A binder at this site on the PqqD family peptide modification chaperone from Actinomycetota faces a mixed surface, where aliphatic side chains lie among carboxylates and exposed backbone. It has to cover the nonpolar patches without stripping the polar groups of hydrogen-bonding partners. All structures and effects described here are predictions from modelling, and none has been tested in the laboratory.

Target sequence: MTISADTVVGRADVVWRRTFDRVLVRVPGEGVVVELAGTAVALWDRVEQPCRFDDLCAELAGRHGADLGTVTADVAAAVGELTAGGVLDGG

Starting nanobody sequence: QVQLQESGGGLVQAGGSLRLSCAASGSVPRINDMGWYRQAPGKEREFVAAIDTEGSTNYADSVKGRFTISRDNAKNTVYLQMNSLKPEDTAVYYCAVSQQGGFSLTYWGQGTQVTVSS

Backbone model:
């Protein structure tokens, strides 16, 4: 896990469209569209403004009434994947 | 970072067969479900078939018995064997792959055209 609590997570410079319950993202130069649904939309909405990783995890855990440890692992995996794919900025 | 390469589409006469392939590459270690959707002009994208990591399959009623989905986990590739094709199968076919984990992430390919002439 390469993400520390004080890592700032934000949106990368991407083309995106928000529907009621989904976000569709296209990273320039990539051949796929990434669709975010469910909790991934909540993550996307929260990082409209840059957000510390620990604050992001706490907010998502509180919103969904879920265990913070479990949410932190899930958020770390998602942020890592989305950052590697150019959808998010972070460390 | 996940990249999808669809192939196998084309023009075929009714009653014929086509085999679609979609290879996923890049950051693929967490792929869960793989599947196919299709969209005809003026219609909404509709589900065709899906297959999970254990080989369990699900099909739309309109294609059961004619289409077979399979996957090669070593190559991260999903296939759709389409037999007994009908003009109503004409559509752009999209590969979709989902990620494992607590978040709903789906990667969509660019699509490959299938045209079935009568």
């Amino acid at each position: 896990m390469t993400i520390s609590a004080d890592t700032v997570v934000g949106r990368a410079d991407v083309v995106w469209r928000r529907t009621f319950d989904r976000v569709l993202v296209r990273v320039p130069g990539e051949g796929v569209v990434v669709e975010l649904a469910g909790t991934a939309v909540a993550l996307w909405d929260r990082v409209e403004q840059p957000c510390r990783f620990d604050d992001l995890c706490a907010e998502l855990a509180g919103r969904h009434g879920a265990d913070l440890g479990t949410v932190t692992a899930d958020v770390a995996a998602a942020v890592g994947e989305l950052t590697a794919g150019g959808v998010l900025d972070g460390g | 970072q996940v990249q999808l390469q669809e192939s196998g589409g084309g023009l075929v006469q009714a009653g014929g067969s086509l085999r679609l392939s979609c290879a996923a590459s890049g950051s693929v270690p967490r792929i869960n479900d793989m599947g196919w959707y299709r969209q005809a002009p003026g219609k909404e994208r509709e589900f065709v078939a899906a297959i999970d990591t254990e080989g369990s399959t699900n099909y739309a009623d309109s294609v059961k018995g004619r289409f077979t989905i399979s996957r090669d986990n070593a190559k991260n590739t999903v296939y759709l064997q389409m037999n007994s094709l009908k003009p109503e199968d004409t559509a752009v076919y999209y590969c979709a792959v989902s990620q494992q984990g607590g978040f709903s992430l789906t990667y969509w390919g660019q699509g490959t055209q299938v045209t079935v002439s009568s």

Residues are numbered sequentially along each chain, without an antibody numbering scheme. In the starting complex, the binder's Ser104, Thr106 and Trp108 form backbone hydrogen bonds with target Ala37, Glu35 and Val33, along a strand and its adjoining loop. The binder's Phe103, in CDR3, lies against the target's helices. Each trial makes replacements in the template, the best binder so far, and they are discarded unless the variant becomes the new template.

In trial 1, with leucine in place of Gly102 and phenylalanine in place of Ser104, predicted affinity is lower than the template's. Gly102 only grazes target Asp74, whereas leucine packs against it and target Thr39, His64 and Val71. Phe104 keeps serine's backbone bond and packing with target Ala37. These contacts do not explain the decline, although covering a carboxylate with hydrocarbon may be costly.

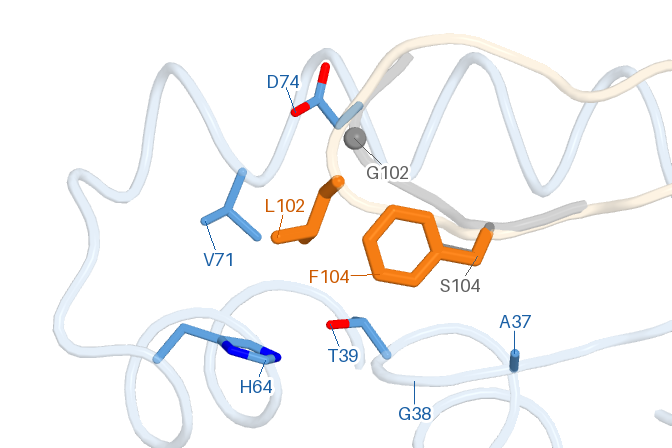
Leu102 and Phe104 near target Ala37, Thr39, His64, Val71 and Asp74, with old side chains gray, new ones orange and target residues blue. Each close-up shows one of several predicted models, with close polar atoms joined by dashes; the description keeps to bonds found in a majority of the models.

The trial 2 variant, with tyrosine in place of Thr106 and serine in place of Tyr107, is predicted to bind far less avidly than the template. It has no reliable pose. Threonine suits the extended backbone that pairs with target Glu35, and Tyr107 packs on target Val34 while hydrogen-bonding to Glu81. Serine is probably too short for that double role, but either replacement could be responsible.

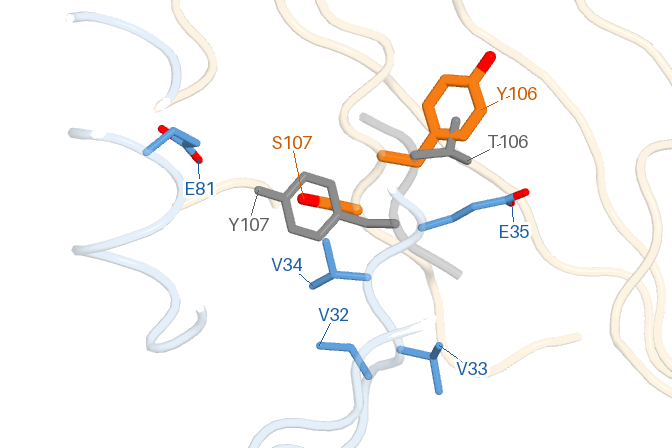
Tyr106 and Ser107 with target Val34, Glu35 and Glu81.

Once trial 3 introduces tyrosine in place of both Phe103 and Thr106, the predicted interaction weakens sharply. The binder cannot be placed with confidence. In the template, Phe103 fills a largely nonpolar pocket formed by target Thr39, Ala40, Leu43, Asp74, Val75 and Ala78. The added hydroxyl might disturb it, but Tyr106 is shared with trial 2 and is also suspect.

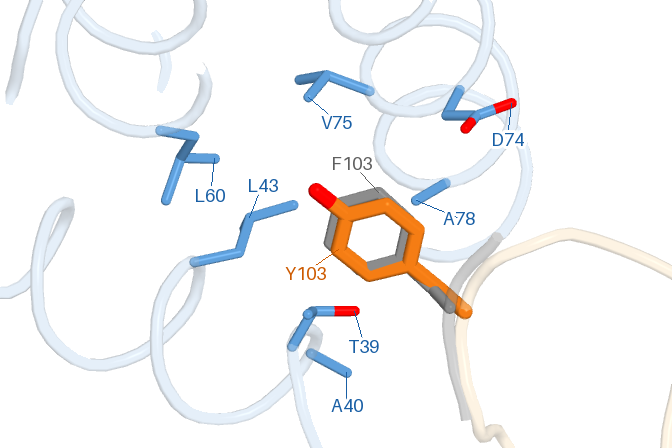
Tyr103 with target Thr39, Ala40, Leu43, Val75 and Ala78.

In trial 4, the complex bearing asparagine in place of Ser104 and leucine in place of Tyr107 is predicted to be much looser. Its geometry is uncertain. Asparagine could in principle retain the backbone bond to target Ala37, but leucine has no hydroxyl to offer target Glu81.

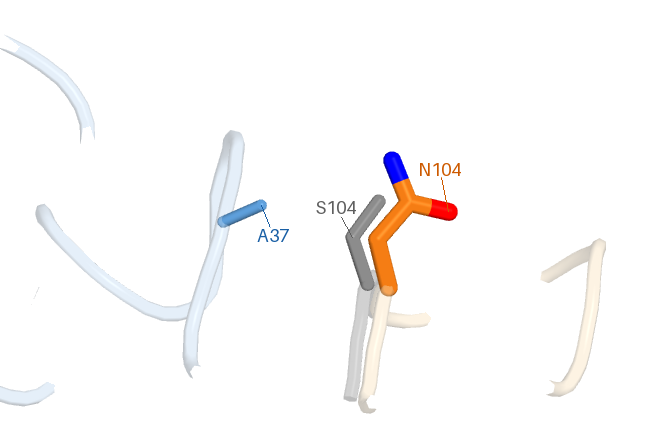
Asn104 beside target Ala37.

In trial 5, glycine in place of Ser27 and glutamate in place of Tyr107 appear to impair modelled binding severely. No dependable arrangement emerges. Ser27, in CDR1, only brushes target Glu81. The likelier cause is Glu107, which removes a ring from target Val34 and would bring a negative charge toward Glu81.

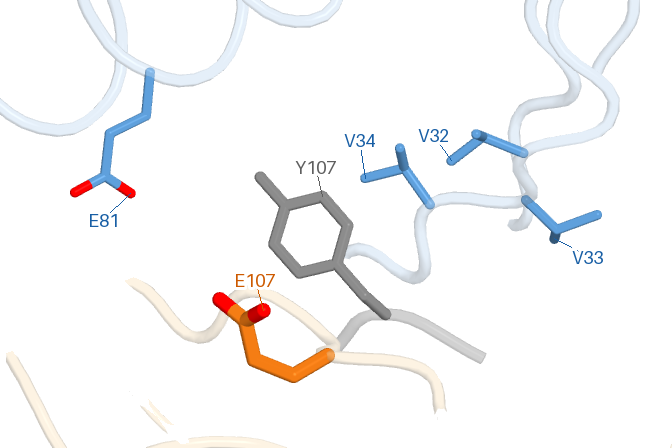
Glu107 with target Val34 and Glu81.

With glutamine in place of Arg30 and leucine in place of Ser104 in trial 6, the modelled complex seems far more loosely bound. Its pose is again unresolved. The binder's Arg30, in CDR1, has no lasting target contact, and Ser104 bonds to target Ala37 through its backbone, so the contacts offer little explanation. Lost positive charge near an acidic site, or extra bulk at 104, may contribute.

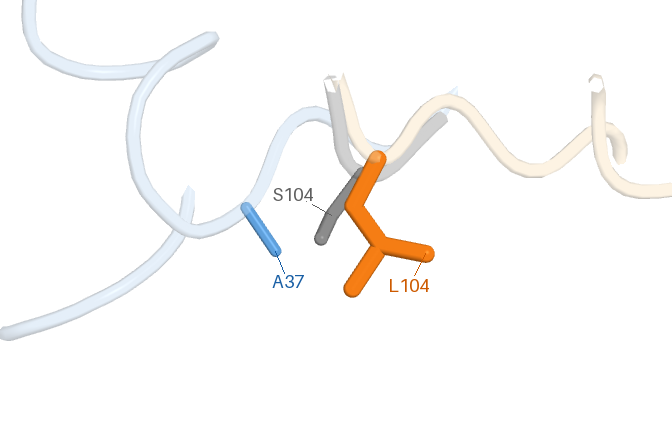
Leu104 beside target Ala37.

For trial 7, with histidine in place of Leu105 and threonine in place of Tyr107, predicted affinity is far lower. The model settles on no convincing complex. Histidine would put a polar ring where leucine meets target Leu36 and Leu82, and threonine probably cannot span target Val34 and Glu81.

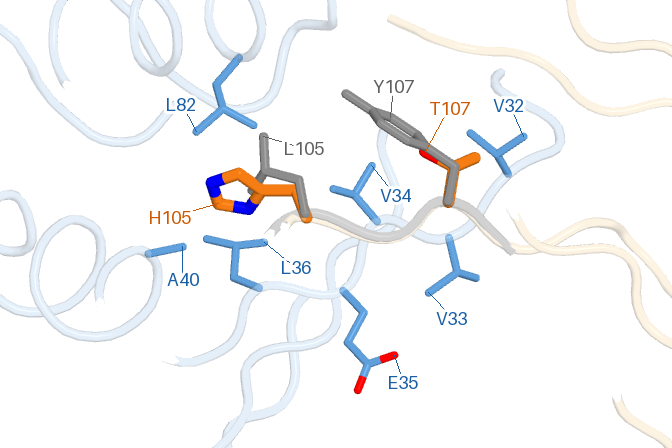
His105 and Thr107, laid onto the template's pose, with target Val34, Leu36 and Leu82.

The trial 8 variant, with histidine in place of Gln99 and phenylalanine in place of Leu105, is predicted to bind more avidly. His99 keeps glutamine's hydrogen bond to target Glu81 and adds packing against it. Phe105 retains target Leu36 and Leu82 and extends to Val34, Ala78 and Glu81. Fuller coverage of this patch plausibly helps, though the two contributions cannot be separated. This variant becomes the template.

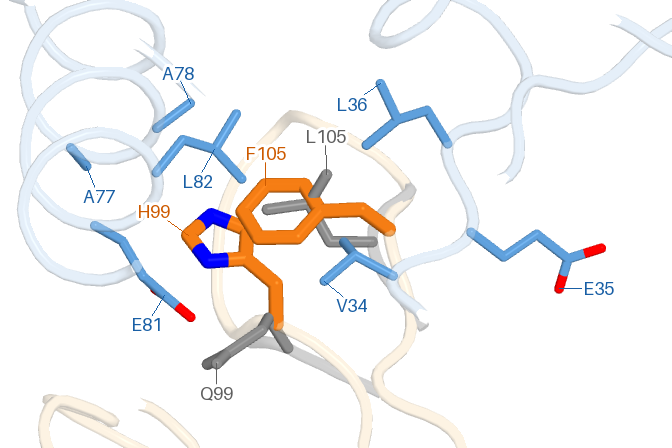
His99 and Phe105 with target Val34, Leu36, Ala78, Glu81 and Leu82.

Once trial 9 puts leucine in place of Phe105 and lysine in place of Tyr107, the predicted interaction weakens greatly. No trustworthy pose remains. Leu105 is compatible with the starting complex, which points to Lys107. Its charge could complement target Glu81, but a flexible chain may be a poor substitute for a ring resting on target Val34 and Glu81.

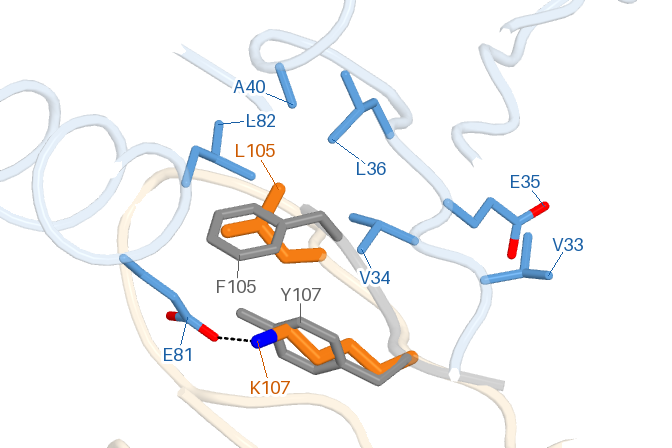
Leu105 and Lys107 with target Val34, Leu36, Glu81 and Leu82.

In trial 10, the complex bearing isoleucine in place of Ser27 and glycine in place of Ser104 is predicted to be looser. In this template Ser27 packs on target Ala84 and hydrogen-bonds to its backbone, and isoleucine does neither. Gly104 keeps the backbone bond to target Ala37 but loses the packing. A new contact between the binder's Arg30 and target Ala77 apparently does not compensate.

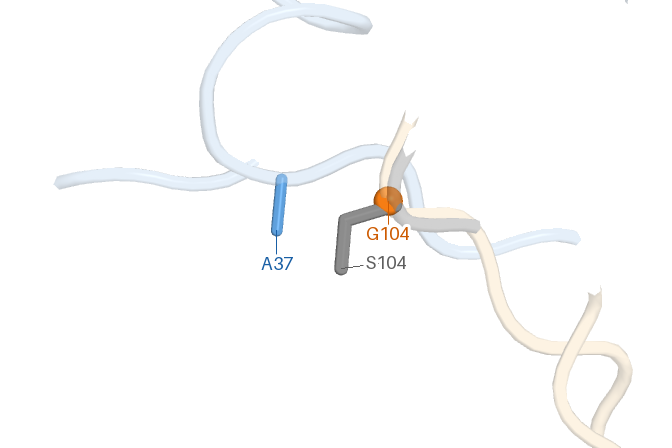
Gly104 beside target Ala37.

In trial 11, phenylalanine in place of Val28 and isoleucine in place of Gly102 appear to impair modelled binding. The binder's Val28, in CDR1, lightly touches target Glu81, while phenylalanine finds no steady partner. Ile102 packs on target Asp74, which glycine only skims. As in trial 1, hydrocarbon against this carboxylate may be unfavorable.

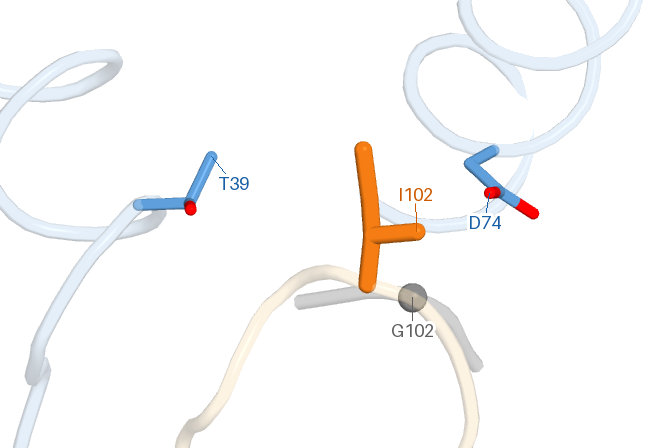
Ile102 with target Thr39 and Asp74.

With leucine in place of Ser104 and tyrosine in place of Phe105 in trial 12, the modelled complex seems much more loosely bound. Leu104 preserves the contacts with target Ala37. Tyr105 leaves target Val34 and hydrogen-bonds to Glu81, while the binder's Tyr107 loses its bond to that carboxylate. The hydroxyl may suit this mostly nonpolar patch poorly, although Leu104 also accompanies the large decline in trial 6.

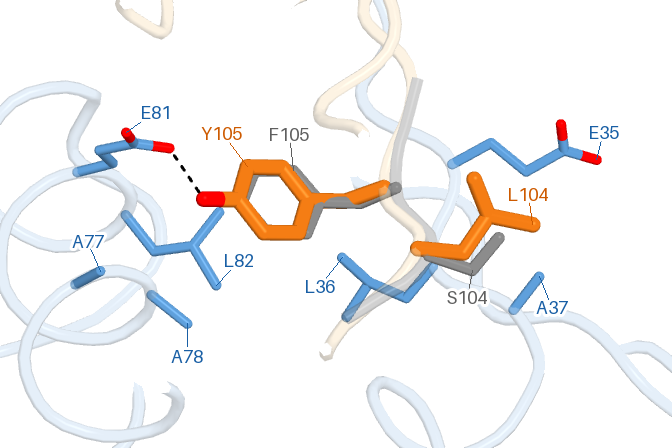
Leu104 and Tyr105 with target Leu36, Ala37, Glu81 and Leu82.

For trial 13, with histidine in place of Gly102 and leucine in place of Phe103, predicted affinity is lower. His102 gains packing and a hydrogen bond with target Asp74. Leu103 stays in the pocket but misses target Leu60 and Val75, both reached by phenylalanine in this template, and the bond from Tyr107 to target Glu81 disappears. Incomplete filling of the pocket may outweigh the polar gain.

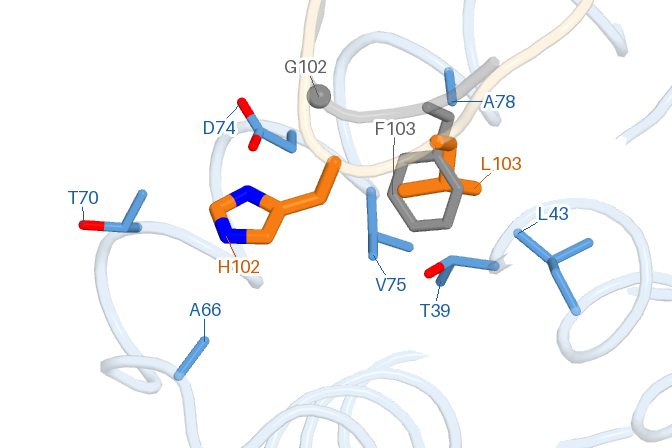
His102 and Leu103 with target Thr39, Leu43, Asp74, Val75 and Ala78.

The trial 14 variant, with tyrosine in place of Phe103 and threonine in place of Ser104, is predicted to bind about as well as the template, which is retained. Tyr103 reproduces phenylalanine's pocket contacts, and Thr104 keeps the backbone bond to target Ala37 without the packing. Phe105 slips off target Val34 and Tyr107 loses its bond to target Glu81, at little apparent net cost. The pocket thus seems to accept tyrosine, which points to Tyr106 as the problem in trial 3.

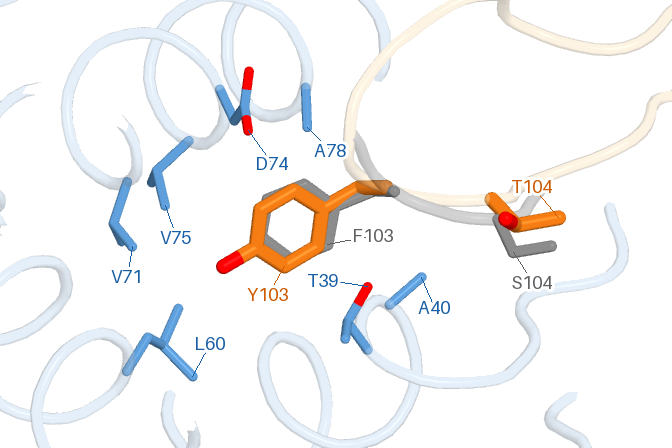
Tyr103 and Thr104 with target Thr39, Ala40, Leu60, Val75 and Ala78.

Once trial 15 introduces leucine in place of Ser27 and arginine in place of Phe103, the predicted interaction weakens drastically. Neither new residue holds a stable contact, so the binder gives up both the hydrogen bond to target Ala84 and the pocket packing. A charged guanidinium group is probably too costly to bury among aliphatic side chains, even with target Asp74 nearby.

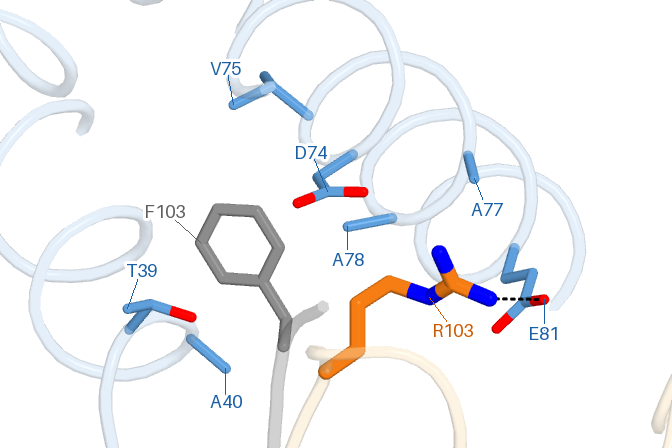
Arg103 with target Thr39, Ala40, Asp74, Val75 and Ala78.

In trial 16, the complex bearing histidine in place of Phe103 and tyrosine in place of Phe105 is predicted to be far looser. His103 makes no persistent contact, suggesting that a smaller, polar ring does not suit the pocket. Tyr105 loses target Val34 and Leu36, and again bonds to Glu81 while Tyr107 ceases to do so.

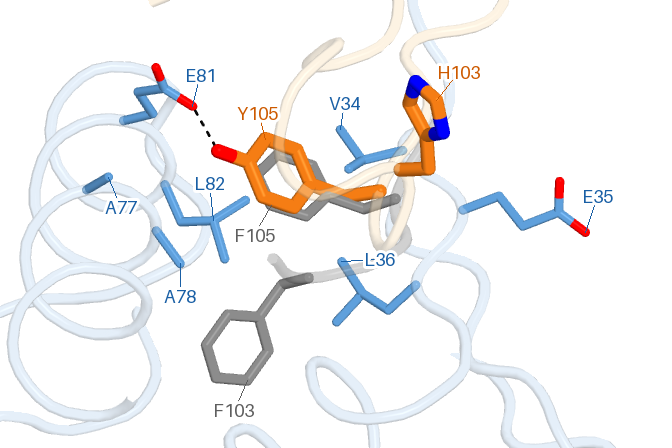
His103 and Tyr105 with target Val34, Leu36, Ala78, Glu81 and Leu82.

In trial 17, arginine in place of Gly102 and proline in place of Ser104 appear to improve modelled binding. Where glycine scarcely reaches the target, Arg102 forms a salt bridge with target Asp74, packs on it and Val71, and makes a backbone hydrogen bond to Thr39. Pro104 keeps the packing and backbone bond with target Ala37, necessarily through its carbonyl, and may stiffen the loop. The gain comes even though His99 and Tyr107 lose their bonds to target Glu81 and Phe105 leaves target Ala78. Both replacements enter the template.

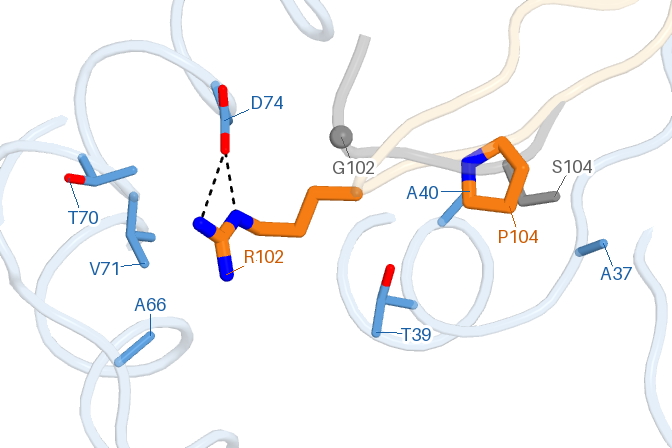
Arg102 and Pro104 with target Ala37, Thr39, Val71 and Asp74.

With serine in place of Thr57 and aspartate in place of Arg102 in trial 18, the modelled complex seems far more loosely bound. Position 57, in CDR2, has no steady target contact with either residue. Asp102 keeps the backbone bond to target Thr39 but loses target Val71 and exchanges the salt bridge for a like charge beside Asp74. Repulsion is the probable cause.

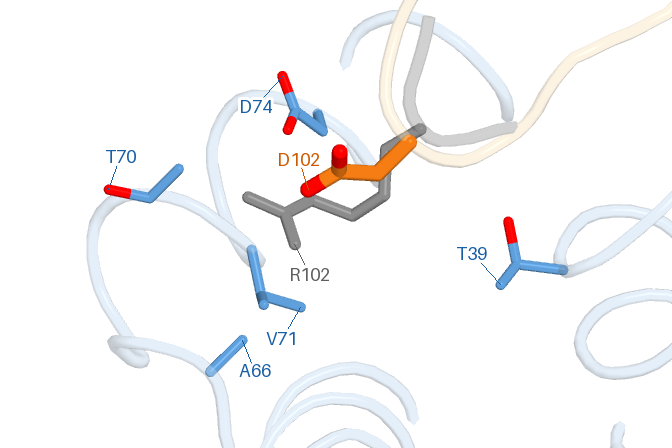
Asp102 with target Thr39, Val71 and Asp74.

For trial 19, with isoleucine in place of Ser98 and of Phe105, predicted affinity is higher. Neither serine nor isoleucine at CDR3 position 98 engages the target steadily, and Ile105 packs on target Leu36, Glu81 and Leu82 just as phenylalanine does in this template. His99 and Tyr107 regain their hydrogen bonds to target Glu81, with His99 also packing on it, while Arg102 releases target Thr39 and Val71 but keeps its salt bridge. The branched side chains may favor an extended loop or leave more room around Glu81, but neither is tested alone. This variant becomes the template.

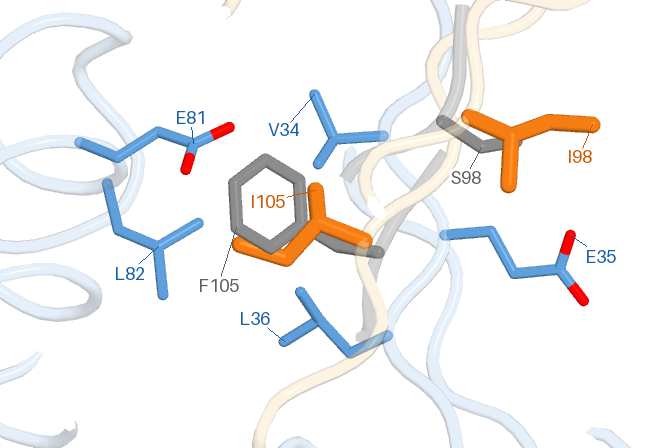
Ile98 and Ile105 with target Leu36, Glu81 and Leu82.

The trial 19 variant is the best design overall, carrying Ile98, His99, Arg102, Pro104 and Ile105. Its interface is modelled with confidence, and it is predicted to bind far better than the starting nanobody.

Final sequence: QVQLQESGGGLVQAGGSLRLSCAASGSVPRINDMGWYRQAPGKEREFVAAIDTEGSTNYADSVKGRFTISRDNAKNTVYLQMNSLKPEDTAVYYCAVIHQGRFPITYWGQGTQVTVSS

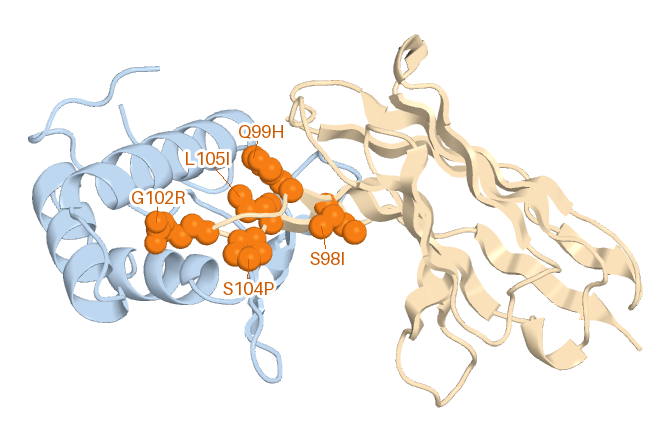
The whole final complex, with the target pale blue, the binder pale orange and side chains that differ from the start as orange spheres.

The predictions favor a binder that pairs its backbone with target Val33, Glu35 and Ala37 through positions 108, 106 and 104, and fills the helical pocket with phenylalanine or tyrosine at 103. They favor a nonpolar residue at 105 against target Leu36 and Leu82, arginine at 102 opposite target Asp74, and a compact residue such as proline or serine at 104. Around target Glu81 they favor histidine at 99 and tyrosine at 107. Every variant lacking Tyr107 fares far worse, yet its hydrogen bond can lapse without a net penalty, so the ring's packing probably matters.

The predictions disfavor acidic residues facing target Asp74 or Glu81, aliphatic bulk at 102, arginine, histidine or leucine at 103, polar rings at 105, and large side chains at 104 and 106. Because every trial pairs two replacements, these preferences are inferences, firmest where a pattern recurs across variants.